# A nanobody against a cyanobacterial acyltransferase

The site on this cyanobacterial acyltransferase posed a problem of mixed chemistry. Greasy and aromatic side chains lay among charged ones, spread over a helix, a strand and neighbouring loops. A binder had to cover the nonpolar surface without stranding polar groups away from water.

Target sequence: MQTAQDKKLRYQICCEKLPLAVYREVAAHLRQVEGVETGLIPQQSQHFDYTQSQVGGLWVEYSEQVNPGARQQVDRILAYYSDRFGPWEPS

Starting nanobody, 115 residues: EVQLVESGGGLVQTGDSLRLSCAASGSDDEIILMAWFRQAPGKQRELVARVLLVSQKKYADFAKVRFTISRDTAKQTVYLQMSSLRPEDTAVYYCAVRENRSSYWGQGTQVTVSS

The predicted pose of the binder on its target:
């Protein structure tokens, strides 16, 4: 059972072949949602491929007091990019 | 601990519809993914459909036209609406849920489609 004092939800997602500049754009949009923090996850692969992003994904974190609509707003932001770049996957 | 309760399976005829339900309870964290898998006898378990977060859906090719996944986040319940069922859809259907980094599986519900 998690302790009562620190119940922040944090998850990780990635989108195959999403460019670094787009990851930064996504993160910027997500940070504008009240109660939401996010950051980039470095690429974990040891194999360098110049055609691949140097970013392996995003982490997203909600505060305990986050507005119920924040999850829907995050979902709408992520959907905009998945329509253009392909599906998000949990990582 | 997340606990999963599946329902809605059964014996139906070719062409019928079924709706599967899976209710999750006991979650301490955000459930980020809810999914349906199926396993026919002698075959590997395969993804049918999943919802990431609220509405980010993905379907297996065989399911894209005939099946619809949806999630009710208030009830933490995922549904699979199956239409135009065929004998090859006969399988045990499993609910799967991901909570942060932990995954949980239901016990499965049998769907049998007769000719």
């Amino acid at each position: 059972m998690q302790t009562a004092q620190d119940k922040k939800l944090r998850y990780q997602i990635c989108c195959e072949k999403l460019p670094l500049a787009v990851y930064r754009e996504v993160a910027a949009h997500l940070r504008q949602v009240e109660g939401v923090e996010t950051g980039l996850i470095p690429q974990q692969s040891q194999h360098f491929d110049y055609t691949q992003s140097q970013v392996g994904g995003l982490w997203v974190e909600y505060s305990e007091q986050v507005n119920p609509g924040a999850r829907q707003q995050v979902d709408r932001i992520l959907a905009y990019y998945s329509d253009r770049f392909g599906p998000w996957e949990p990582s | 601990e997340v606990q999963l309760v599946e329902s809605g399976g059964g014996l139906v005829q070719t062409g019928d519809s079924l709706r599967l339900s899976c209710a999750a309870s006991g979650s301490d964290d955000e459930i980020i993914l809810m999914a349906w898998f199926r396993q026919a006898p002698g075959k590997q378990r395969e993804l049918v459909a999943r919802v990431l977060l609220v509405s980010q859906k993905k379907y297996a090719d065989f399911a894209k036209v005939r099946f619809t996944i949806s999630r009710d986040t208030a009830k933490q319940t995922v549904y699979l609406q199956m239409s135009s069922l065929r004998p090859e859809d006969t399988a045990v259907y499993y609910c799967a849920v991901r909570e942060n980094r932990s995954s949980y599986w239901g016990q499965g519900t049998q769907v049998t489609v007769s000719s």

Every structure and binding outcome described here came from computation, and none was measured. Residues are numbered sequentially along each chain, not by an antibody scheme. Each variant was built on the best design so far, called the reference, and compared with it.

## CDR2 between the target's helix and strand

At the start, the binder's CDR2 spanned the site, with Arg50 and Lys58 paired with the target's Glu89, Leu53 against its Tyr11, and residues 54 to 56 along its helix at Asp75. CDR1 and CDR3 supplied flanking contacts.

The predicted outcome of L52F was a loss of binding. The binder's Leu52 had rested on the target's Trp88, Glu89 and Pro90, whereas phenylalanine kept only Pro90 and reached Ile13. Elsewhere, the binder's Ile32 gained the target's Leu9, but Leu33 left Pro90 and Gln56 lost its hydrogen bonds to Asp75. In these surroundings, the ring seemed to unsettle its neighbours.

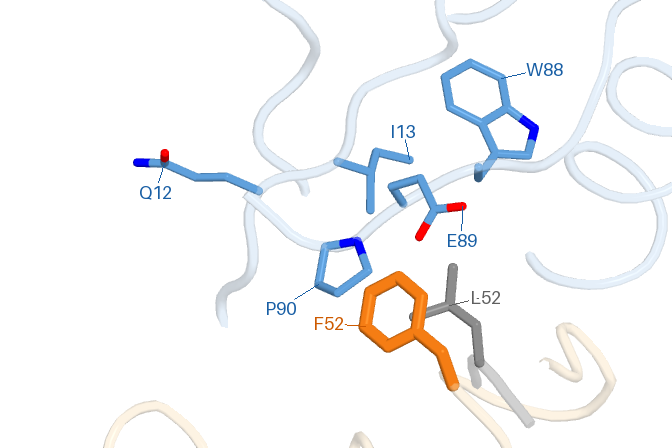
L52F near the target's Ile13, Trp88, Glu89 and Pro90, with the old side chain gray, the new one orange and target residues blue. Here and below, any dashes link polar atoms that lie close in one sampled model; only those that persist from model to model count as bonds in the text.

Together, V54Q, Q56I and N100Q boosted predicted binding, and all three were carried forward. The binder's Gln54 kept valine's contacts with the target's Asp75 and extended to Arg71. Ile56 gave up glutamine's hydrogen bonds and lay against Asp75 and Leu78 on the same helix. Gln100, longer than the asparagine it replaced, settled on the target's Tyr11 and Gln12 and hydrogen-bonded to the Gln12 backbone. The binder's Ile32 also picked up Pro90, while Leu52 and Lys58 let go of Glu89. Better reach may have helped, but no single mutation could be credited.

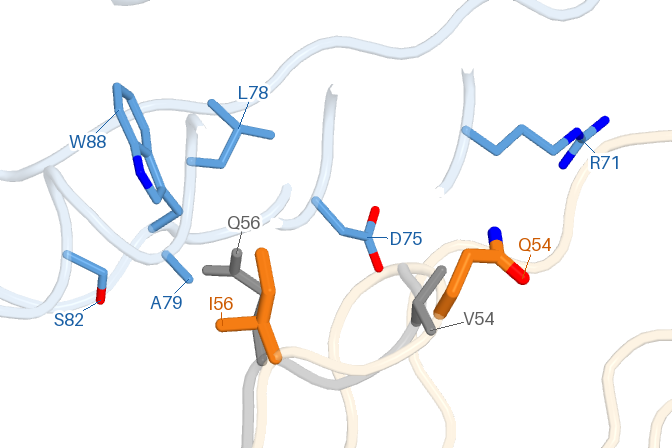
Q56I and V54Q beside the target's Arg71, Asp75, Leu78 and Ala79.

With L53R, binding was expected to fall far below that of the reference. The binder's Leu53 had lain against the target's Tyr11, and with arginine no reliable complex emerged. A long, charged side chain was probably a poor fit for a snug nonpolar contact.

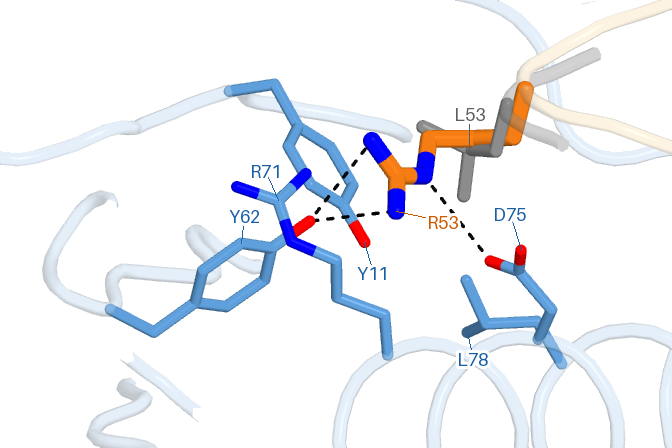
L53R with the target's Tyr11, Tyr62, Arg71, Asp75 and Leu78.

The binder bearing L53Y was also predicted to engage the target far less tightly, again without a dependable placement. Tyrosine is uncharged, so charge could not explain both results. Both replacements were larger and more polar than leucine, suggesting that the space beside the target's Tyr11 suited a compact hydrocarbon.

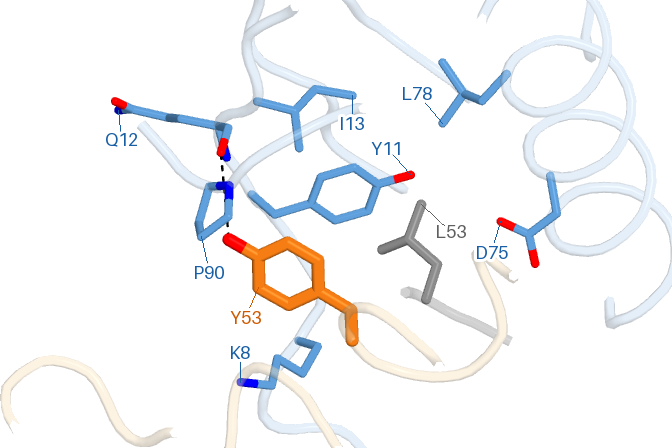
L53Y among the target's Tyr11, Ile13, Asp75 and Leu78.

## CDR1 and the flanks of CDR2

Making E30W, L52M and R98W together would probably have compromised binding. The binder's Trp30 traded a salt bridge with the target's Arg71 for packing on Leu9, Tyr62 and Arg71. Met52 added the target's Ile13 and Glu89 to leucine's contacts, and the binder's Lys58 regained its salt bridge. However, Trp98 found no lasting partner where arginine had covered the target's Pro90, and the binder's Ile32 and Gln100 lost packing on Pro90 and Gln12, respectively. The added bulk apparently did not repay these losses, though the blame could not be divided.

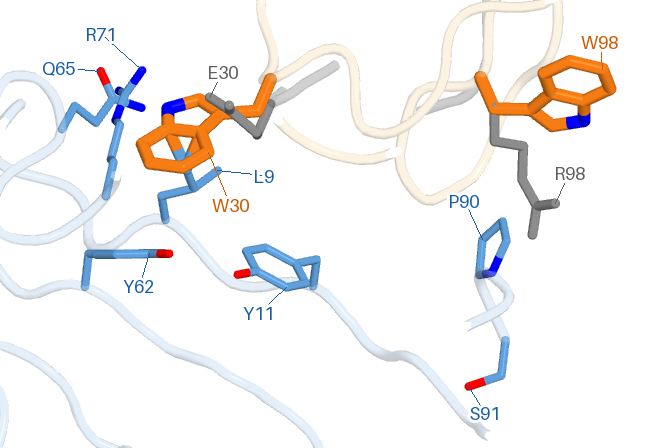
E30W and R98W with the target's Leu9, Tyr62, Arg71 and Pro90.

For I32T, L52V and S55A, the computed outcome was a large loss, and the binder could not be placed with confidence. Its Ile32 had touched the target's Tyr11 and Pro90, Leu52 had touched Trp88 and Pro90, and Ser55 had hydrogen-bonded to Asp75. Each replacement was smaller, so several parts of the interface may have loosened at once.

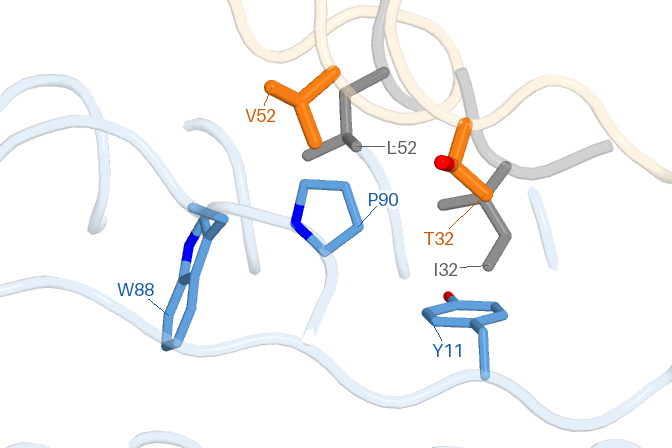
L52V and I32T near the target's Tyr11, Trp88 and Pro90.

What E30P did in the model was strengthen binding, and it joined the reference. The binder gave up the salt bridge from Glu30 to the target's Arg71, and proline packed on Leu9 instead. Salt bridges exposed to water often contribute little, and proline may have offered a useful nonpolar contact while stiffening CDR1.

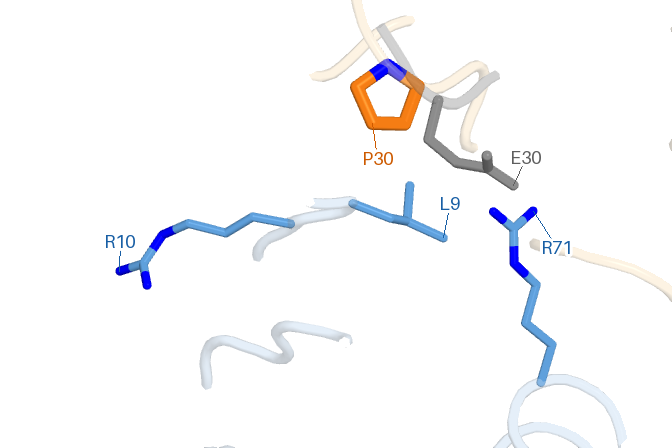
E30P beside the target's Leu9, Arg10 and Arg71.

Once K58N was introduced, binding was expected to increase, so it too was kept. The binder's Lys58 had by now only grazed the target's Pro87, and asparagine made similarly faint contact with Ser82 and Pro87. These contacts did not explain the gain, although shedding a long, unpaired charge might have helped.

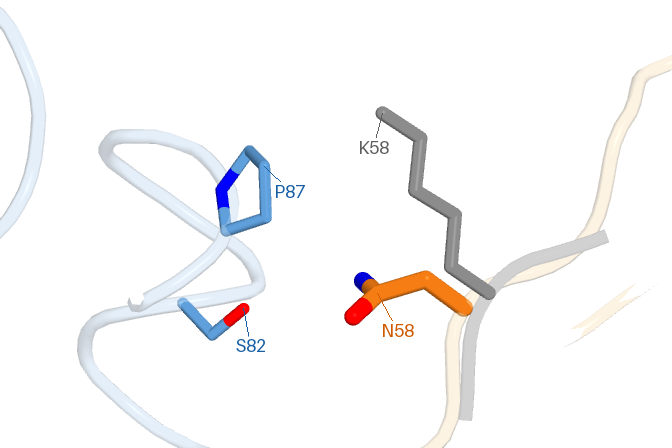
K58N near the target's Ser82 and Pro87.

The S55P binder was predicted to hold the target far less tightly and yielded no credible complex. The binder's Ser55 had hydrogen-bonded to the target's Asp75 through both backbone and side chain. Proline has no backbone NH to donate and restricts the shape of a loop, either of which could have broken this attachment.

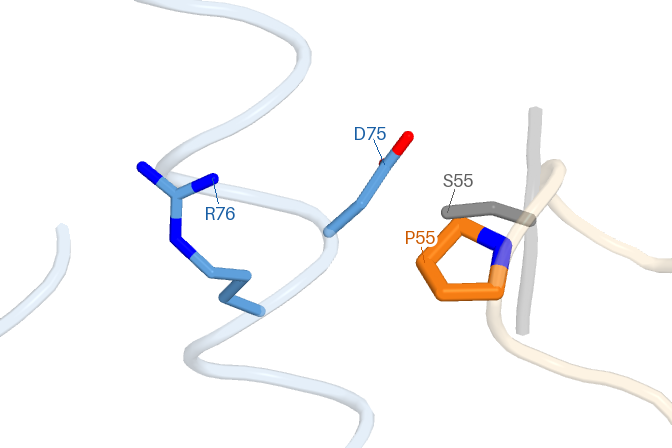
S55P next to the target's Asp75 and Arg76.

## The outer loops and the helix face

Combining D28L, R50T and Q100L would probably have compromised binding severely. The binder's position 28 had no stable contact before or after. Thr50 lost arginine's salt bridge to the target's Glu89 and its hydrogen bond to the Trp88 backbone. Leu100 could not reproduce glutamine's bond to the target's Gln12 backbone and only brushed Arg10 and Tyr11. Along the target's helix, the binder's Gln54 gained packing on Asp75 while Ile56 slipped off Asp75 and Ala79. The lost polar anchors were the likeliest cause, although neither was tested alone.

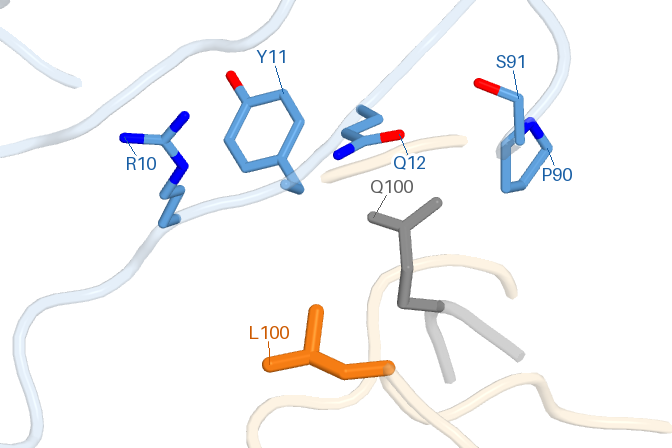
Q100L with the target's Arg10, Tyr11 and Gln12.

The predicted outcome of D28N was essentially no change, and the reference stood. Neither aspartate nor asparagine at this binder position held on to the target, so removing the charge presumably had little to act on.

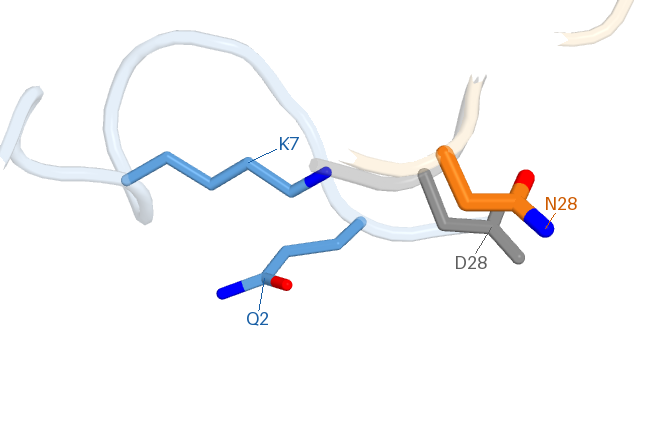
D28N with the target's Gln2 and Lys7.

The pair D28L and S55L left modelled binding about as it was and was not adopted. The binder's Leu28 merely skimmed the target's Lys7. Leu55 lost serine's side-chain hydrogen bond but kept the backbone bond to the target's Asp75 and packed on Gln72 and Asp75, and the binder's Leu53 also reached Asp75. The serine hydroxyl thus seemed replaceable, at least when packing took its place. Read alongside proline, this pointed to the backbone as the important feature at position 55.

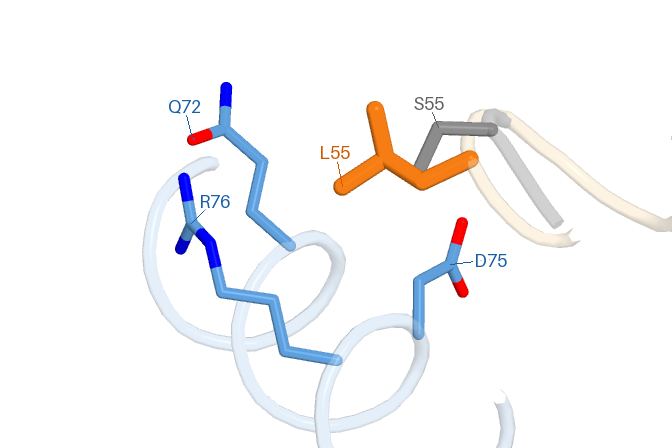
S55L against the target's Gln72, Asp75 and Arg76.

With I56L, binding was expected to stay roughly level, so isoleucine remained. The binder's Ile56 had covered the target's Asp75, Leu78 and Ala79, and leucine kept the latter two. This nonpolar stretch of helix apparently accepted either branching pattern.

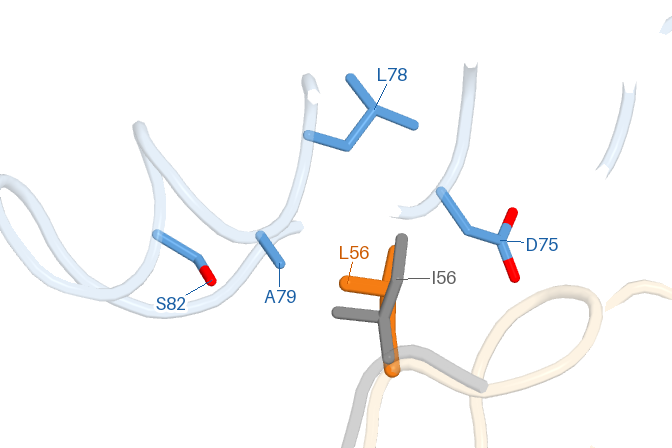
I56L beside the target's Asp75, Leu78, Ala79 and Ser82.

The binder bearing S27D, D28Y and L33N was predicted to engage far more weakly, with no trustworthy arrangement on the target. Its Ser27 and Asp28 had made no persistent contacts, whereas Leu33 had rested on the target's Pro90. A polar amide against that ring was a plausible cause, but the three mutations might also have reshaped CDR1.

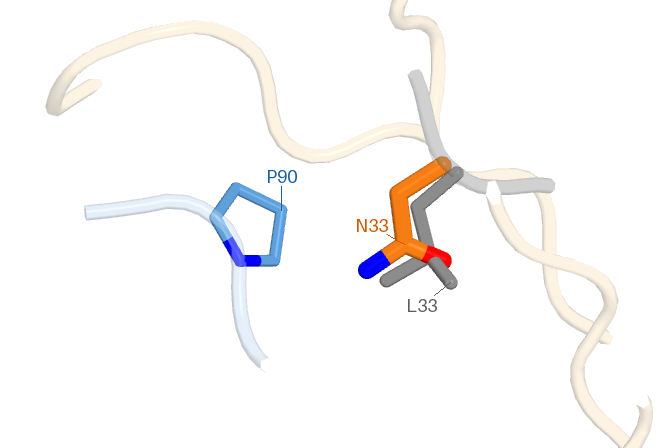
L33N and the target's Pro90, with the variant laid onto the earlier design's pose.

Making Q54E would probably have left binding much the same, and glutamine was retained. The binder's Glu54 preserved the packing on the target's Arg71 and the backbone bond to Asp75, and added a salt bridge to Arg71. It also brought a negative charge close to Asp75, so attraction and repulsion may have cancelled.

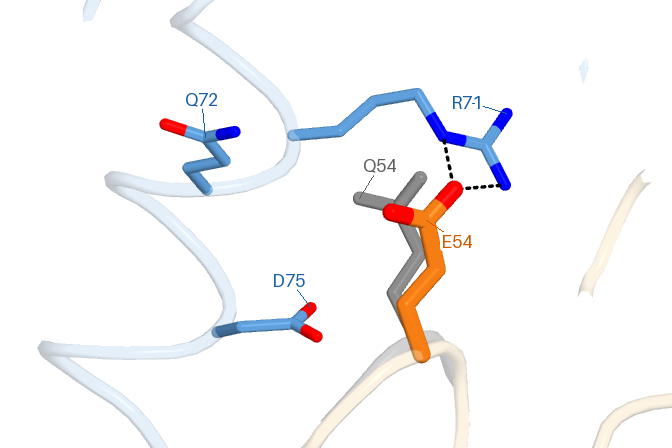
Q54E near the target's Arg71, Gln72 and Asp75.

## The Pro90 patch and the adjoining helix

The computed outcome of P30V, R50V and R98Y was a large loss. The binder's Val30 touched the target's Lys8 where proline had touched Leu9. Val50 made neither of arginine's bonds to the target's Trp88 and Glu89. Tyr98 scarcely met the target's Pro90, which arginine had both covered and hydrogen-bonded through the backbone, and the binder's Leu52 lost Pro90 too. This was the second steep predicted decline involving Arg50, which suggested its importance without isolating it.

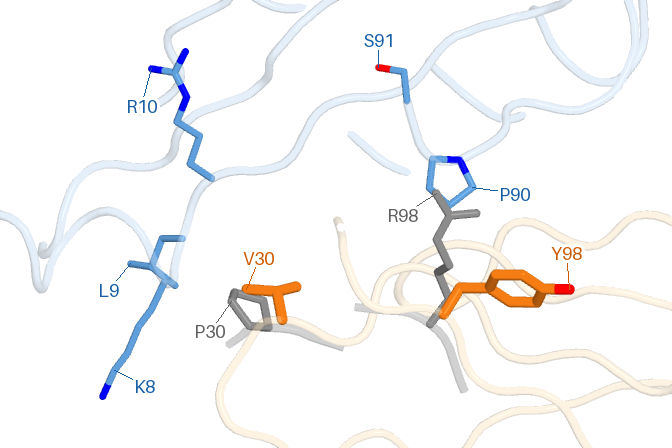
P30V and R98Y with the target's Lys8, Leu9 and Pro90.

Together, I32L and L52F boosted predicted binding and were carried forward. The binder's Leu32 kept isoleucine's contacts with the target's Tyr11 and Pro90. Phe52 held on to the target's Trp88 and Pro90 and added Ile13 and Glu89, while the binder's Gln54 gained packing on Asp75.

L52F alone had lowered predicted binding in the starting design, where the ring left Trp88 and Glu89. Leu32 or the mutations accumulated since may have let it sit differently. The value of a side chain evidently depended on its surroundings.

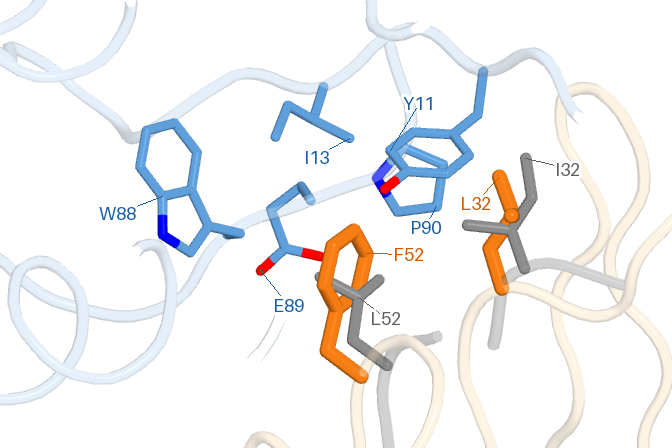
L52F and I32L against the target's Tyr11, Ile13, Trp88, Glu89 and Pro90.

Once F52Y was introduced, binding was expected to drop sharply. Tyrosine touched the same target residues as phenylalanine, namely Ile13, Trp88, Glu89 and Pro90, so the contacts did not account for the result. One possibility was that the added hydroxyl was buried without a hydrogen-bonding partner.

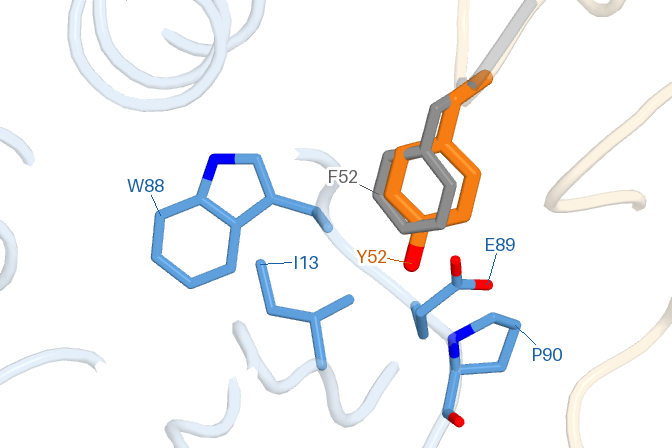
F52Y among the target's Ile13, Trp88, Glu89 and Pro90.

The binder bearing S55T was predicted to engage about as tightly as the reference, which kept serine. Threonine made the same backbone and side-chain hydrogen bonds to the target's Asp75, and its extra methyl group seemed to matter little.

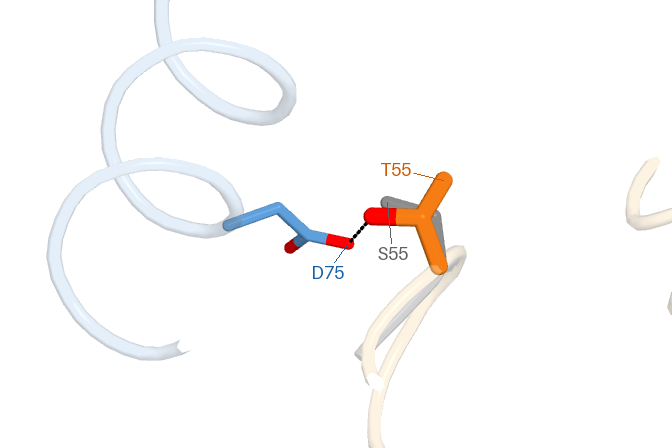
S55T beside the target's Asp75.

## What this target wants from a binder

The best design overall carried E30P, I32L, L52F, V54Q, Q56I, K58N and N100Q. It was predicted to bind far better than the starting nanobody, with a confidently modelled interface.

Final sequence: EVQLVESGGGLVQTGDSLRLSCAASGSDDPILLMAWFRQAPGKQRELVARVFLQSIKNYADFAKVRFTISRDTAKQTVYLQMSSLRPEDTAVYYCAVREQRSSYWGQGTQVTVSS

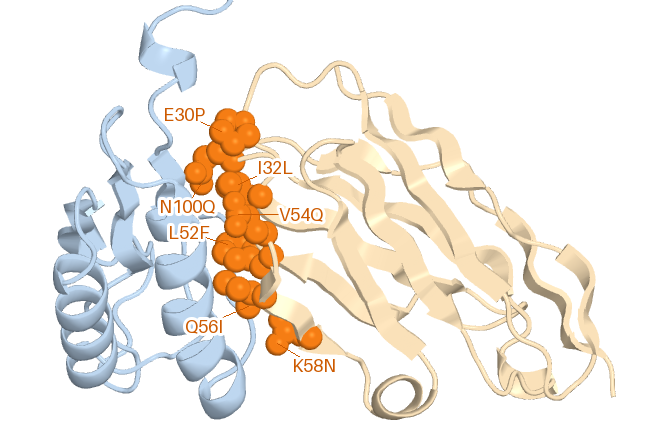
The whole final complex, with the target pale blue, the binder pale orange and side chains that differ from the start as orange spheres.

The predictions favored a closely fitted nonpolar centre. The binder's Leu53 and Leu32 covered the target's Tyr11, Phe52 lay between the target's Ile13 and its Trp88 to Pro90 loop, and Pro30 met the target's Leu9. Phenylalanine at 52 was favored only in the later design, together with Leu32.

Along the target's helix, they favored backbone hydrogen bonds from binder positions 54 and 55 to Asp75. Serine, threonine and apparently leucine served at 55, glutamine or glutamate at 54 reached the target's Arg71, and isoleucine or leucine at 56 covered its Leu78 and Ala79.

Around the edge, the favored side chains were polar. In the final model, the binder's Arg50 bonded to the target's Glu89 and Trp88 backbone, Asn58 hydrogen-bonded to Ser82 and packed on Pro87, Arg98 covered Pro90, and Gln100 bonded to the Gln12 backbone. Support for positions 50, 98 and 100 came only from combined mutations.

The clearest things to avoid in the binder were arginine or tyrosine at 53, tyrosine at 52 and proline at 55. Combinations that removed Arg50 or put small polar residues at 32 or 33 were also strongly disfavored. The predictions rewarded close packing and well-placed hydrogen bonds more consistently than added bulk or an extra salt bridge.